User: The target is a bacterial MoaD/ThiS family protein: MQIEIKLFTQLKQYLPDPALVGSSRLLEIAEPATVKDVFKKLGIPLEMPKVIMINERQGAMDDELAANDRLTIFPSVGGG
The starting antibody Fv is: VH: EVQLVESGGGLVQPGGSLRLSCAASGFTISLYYMSWVRQAPGKGLEWVATIDSYRGSIYYLDSVKGRFTISRDSSKNTLYLQMNSLRAEDTAVYYCAPLYHDELNYWGQGTLVTVSS VL: DIQMTQSPSSLSASVGDRVTITCKASQNIRYSFAWYQQKPGKAPKTLIYLVYLLQTGVPSRFSGSGSGTDFTLTISSLQPEDFATYFCLQSYSSSPTFGQGTKVEIK
How does it sit?

Advisor: The heavy chain lies across target E4, S24 and R70, while the light chain covers a hydrophobic patch around F8 and F74. Prefixes H: and L: mark the antibody chains, each numbered sequentially; target residues have none. All structures and outcomes here are model predictions, plausible but untested.

User: H:Y32 rests against S24, while H:Y54 touches I3, E4, L26 and N68 and hydrogen-bonds to the Q2 backbone. What do H:Y32F and H:Y54K do?

Advisor: Predicted binding is greatly reduced relative to the starting design, our incumbent. No reliable pose emerges, so new contacts are unknown. Lysine probably makes a poor substitute for a flat ring.

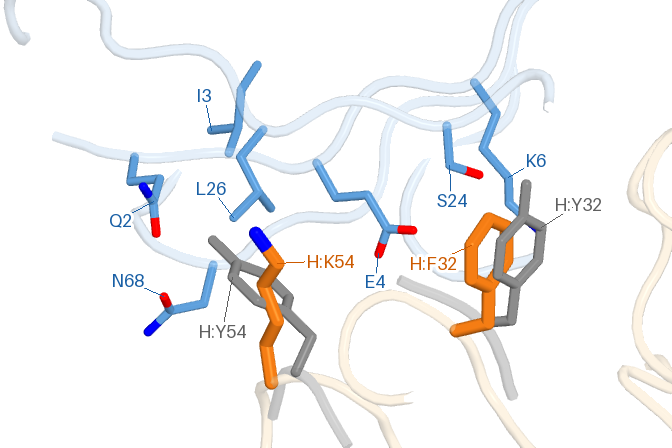
H:Y32F and H:Y54K overlaid on the earlier pose near S24 and L26, with old side chains gray, new ones orange and target residues blue. These views use one predicted model apiece and draw its polar contacts as dashes; the text follows the consensus of the predictions, so the two can differ.

User: What about L:S32R with L:Y49G? The serine grazes M53 and E56, and the framework tyrosine leans on F8.

Advisor: This mutant is far inferior by the score, its placement uncertain. Glycine may leave F8 uncovered, and arginine may crowd the interface.

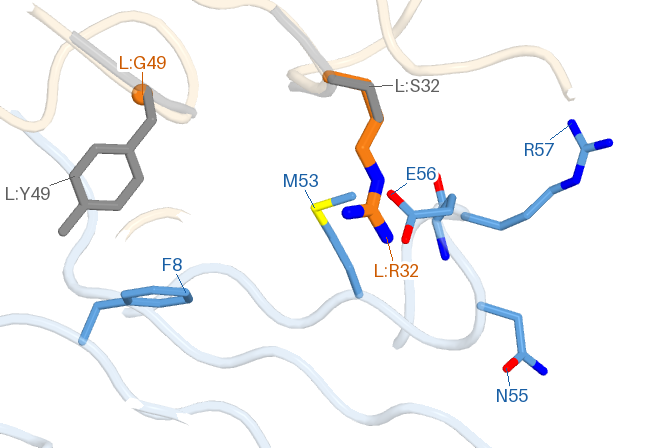
L:S32R and L:Y49G on the earlier pose, near E56 and F8.

User: L:Y31 covers V51, M53 and F74; L:Y52 meets F74 and V77 and hydrogen-bonds to the P75 backbone. Suppose we make L:Y31L and L:Y52F?

Advisor: They are predicted to destabilize the complex severely, leaving no dependable structure. Both remain hydrophobic, so ring shape or the lost hydroxyls may matter.

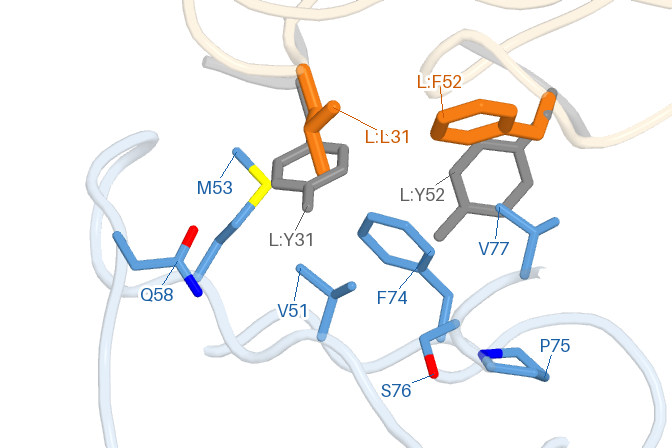
L:Y31L and L:Y52F on the earlier pose, near M53, F74 and P75.

User: H:E103 forms a salt bridge with K12 and a hydrogen bond with S23. How does H:E103Y fare alongside H:Y54F, at the ring beside Q2?

Advisor: The pair is computed to be highly unfavorable, and cannot be placed with confidence. Removing the charge that complements K12 is a plausible cause.

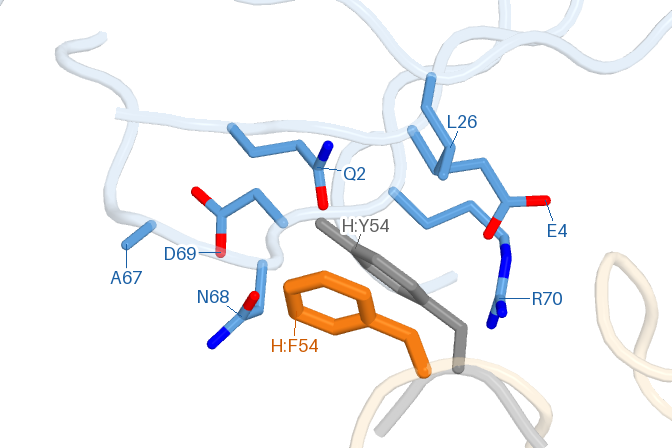
H:Y54F on the earlier pose, near Q2, E4 and L26.

User: And H:L31G with H:Y33T? The leucine touches S24 and L26; the tyrosine lies against R70 and hydrogen-bonds to it.

Advisor: Predicted binding falls steeply, and the docking is unresolved. Both side chains shrink, probably giving up contact surface.

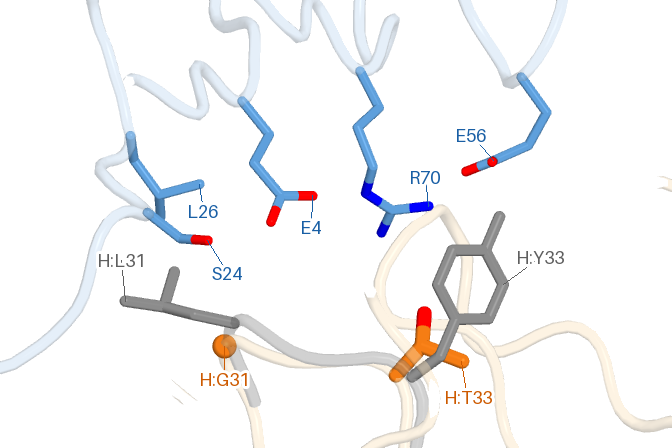
H:L31G and H:Y33T on the earlier pose, near L26 and R70.

User: L:Y49 touches F8, and L:L53 touches F8, T9 and F74. What happens with L:Y49I and L:L53M?

Advisor: They are predicted to impair binding badly. The geometry is uncertain, but this patch seems to need a particular shape as well as hydrophobicity.

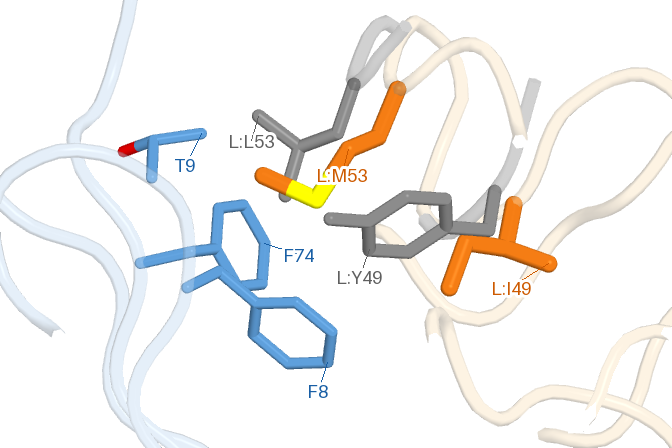
L:Y49I and L:L53M near F8, T9 and F74.

User: Take H:Y33D and L:Y31H, replacing the tyrosines on R70 and on V51, M53 and F74.

Advisor: The mutant is inferior by the score, though less drastically, and has no trustworthy pose. Aspartate could attract R70 but lacks the ring's reach, while histidine is rather polar for a greasy patch.

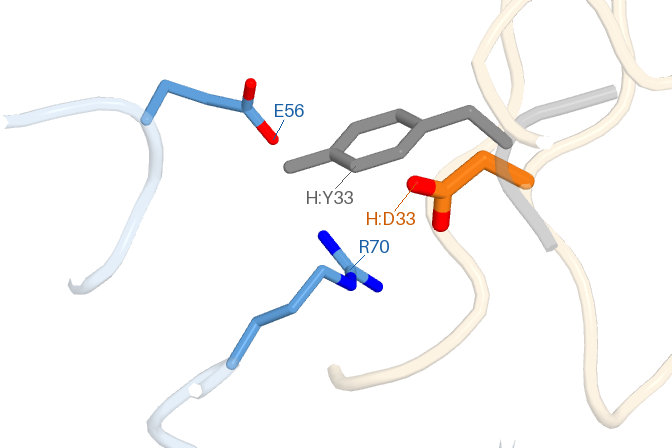
H:Y33D on the earlier pose, near E56 and R70.

User: L:L50 contacts F8 and F74, and L:Y52 spans F74, P75 and V77. How about L:L50V with L:Y52T?

Advisor: This is computed to be very unfavorable, with no settled arrangement. Short, branched side chains probably leave gaps around F74.

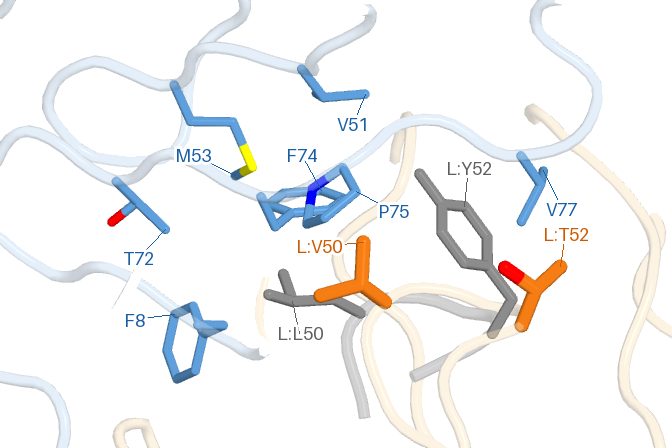
L:L50V and L:Y52T on the earlier pose, near F8, F74 and V77.

User: H:D52 salt-bridges to R70, which H:Y33 also holds. What follows from H:Y33G and H:D52S?

Advisor: Predicted binding is sharply reduced. No convincing complex appears, perhaps because R70 loses both partners at once.

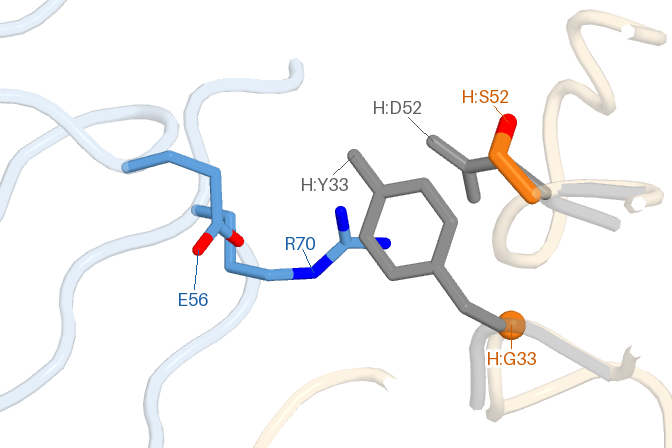
H:Y33G and H:D52S on the earlier pose, near E56 and R70.

User: What if H:D52S, at that salt bridge, comes with H:Y32H, at the ring touching S24?

Advisor: This too is far inferior by the score, its orientation undetermined. Losing the acid beside R70 is the shared suspect, although neither mutant isolates it.

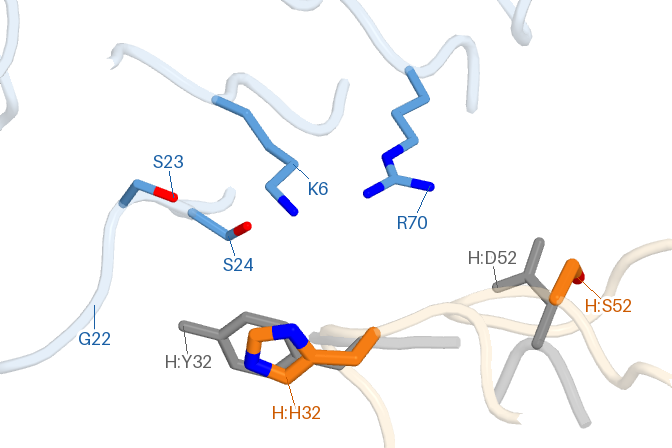
H:Y32H and H:D52S near S24 and R70.

User: Consider H:Y33F and H:E103K, where the originals bond to R70 and to K12 and S23.

Advisor: They are predicted to destabilize the complex greatly, and no pose is credible. Lysine would likely repel K12, and phenylalanine lacks a hydroxyl for R70.

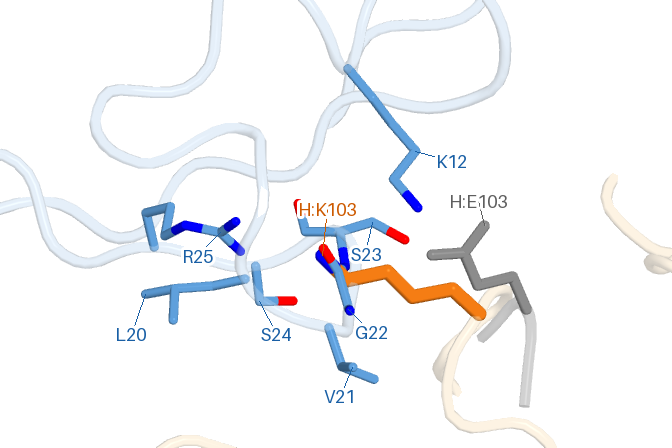
H:E103K on the earlier pose, near K12 and S23.

User: L:Y92 hydrogen-bonds to R57. What does L:Y92D do together with H:Y33R, opposite R70?

Advisor: Predicted binding is reduced, so the starting design remains the incumbent. The antibody shifts: H:R33 only brushes E56, and L:D92 finds no lasting partner. H:Y32 moves from S24 to R70 and L:R30 reaches Q58, while the contacts of H:L31 with L26 and H:Y54 with Q2 disappear. Repulsion between H:R33 and R70 may contribute.

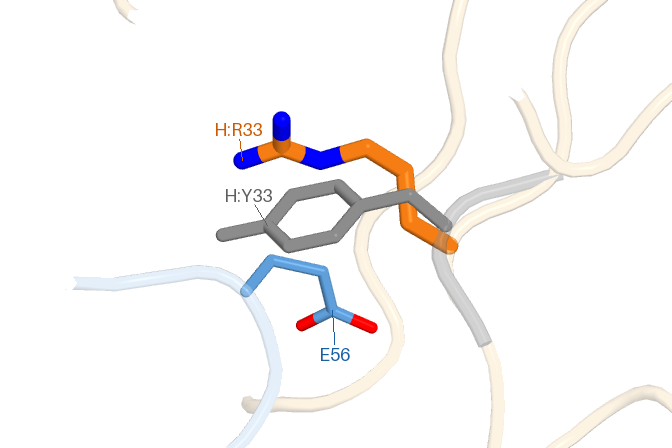
H:Y33R near E56, with the old binder laid onto the new pose.

User: What about H:Y54F with H:E103D, changing the ring that bonds to Q2 and the acid that meets K12 and S23?

Advisor: The pair is predicted to improve binding and becomes the incumbent. H:F54 loses the Q2 bond but retains I3, E4, L26 and N68. H:D103 keeps both polar interactions and adds contact with F8. Elsewhere, H:Y32 gains a bond to the V21 backbone, while H:L31 leaves L26 and L:L53 leaves F8.

The shorter acid may seat the loop better. Since H:Y54F also accompanied H:E103Y, that earlier loss points to the tyrosine at H:103.

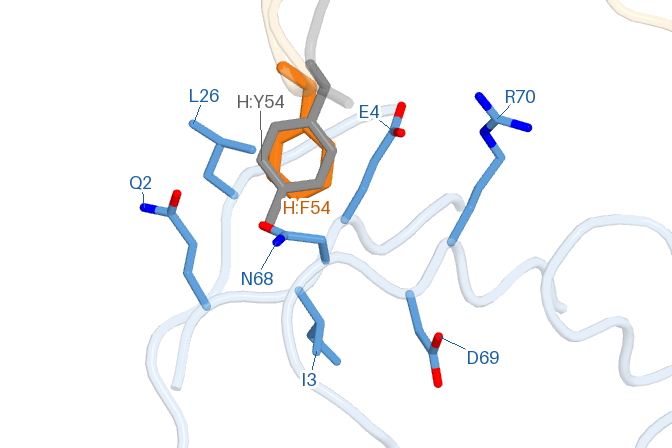
H:Y54F near Q2, I3, E4, L26 and N68.

User: In this incumbent, H:S53 has no consistent target contact and L:R30 skims E56. What do H:S53N and L:R30H do?

Advisor: They are computed to be strongly unfavorable, so the incumbent stays. The placement is unreliable, and the old contacts do not explain the drop.

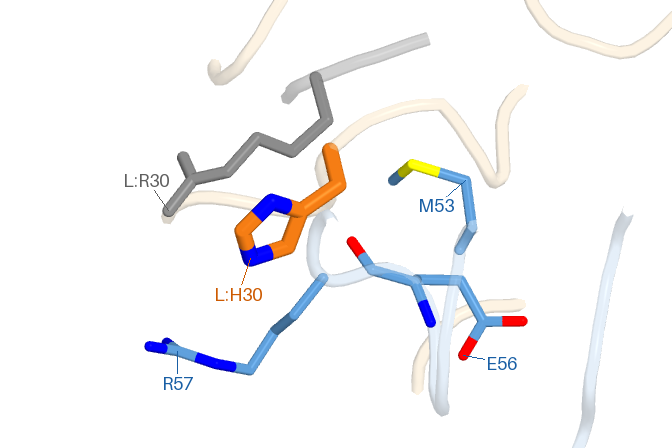
L:R30H near M53, E56 and R57.

User: H:H101 hydrogen-bonds to S24 in the incumbent. How does H:H101P fare with L:R30H, at the arginine skimming E56?

Advisor: This mutant is far superior by the score and takes over. L:H30 rests against R57 and hydrogen-bonds to the Q58 backbone, while H:P101 only grazes K6 and F8. H:D102 now bonds to S24, L:L53 regains F8, and L:Y92 lies against R57.

Proline may stiffen CDR-H3 in a useful shape, and histidine may sit more easily than arginine beside R57. Neither is tested alone, but the previous loss now seems tied to H:S53N.

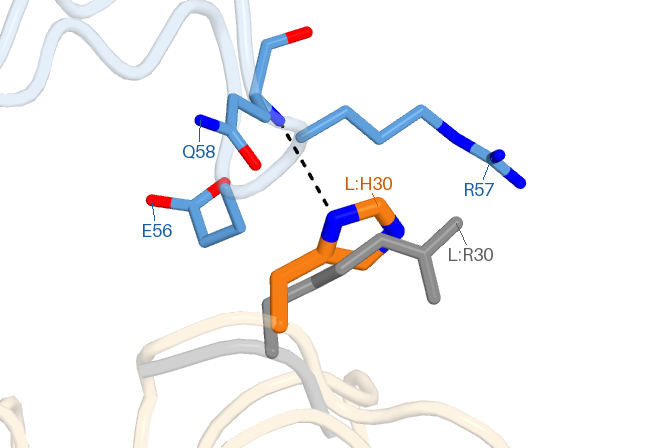
L:R30H near E56, R57 and Q58.

User: Which design is best overall?

Advisor: The one carrying H:Y54F, H:H101P, H:E103D and L:R30H, with a confidently modelled interface and predicted binding much improved over the start: VH: EVQLVESGGGLVQPGGSLRLSCAASGFTISLYYMSWVRQAPGKGLEWVATIDSFRGSIYYLDSVKGRFTISRDSSKNTLYLQMNSLRAEDTAVYYCAPLYPDDLNYWGQGTLVTVSS VL: DIQMTQSPSSLSASVGDRVTITCKASQNIHYSFAWYQQKPGKAPKTLIYLVYLLQTGVPSRFSGSGSGTDFTLTISSLQPEDFATYFCLQSYSSSPTFGQGTKVEIK

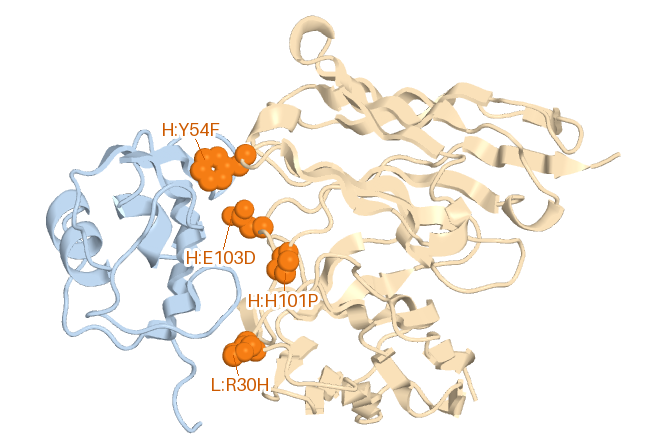
The final complex, target pale blue and binder pale orange, with changed side chains as orange spheres.

User: What does this target want from a binder?

Advisor: The predictions favor tyrosines at L:31, L:49 and L:52 and leucines at L:50 and L:53, covering the patch around F8 and F74. They favor acids facing the target's basic residues: H:D52 at R70, H:D102 at K6 and H:D103 at K12. Rings suit the rest, with H:Y33 on R70, H:Y32 on S24, H:F54 on E4 and L26, and L:H30 and L:Y92 on R57. H:P101 appears to support the loop.

They disfavor shrinking the hydrophobic contacts, removing those acids, placing positive charge opposite K12 or R70, and probably enlarging H:S53. Because every replacement comes in a pair, these individual preferences remain inferences.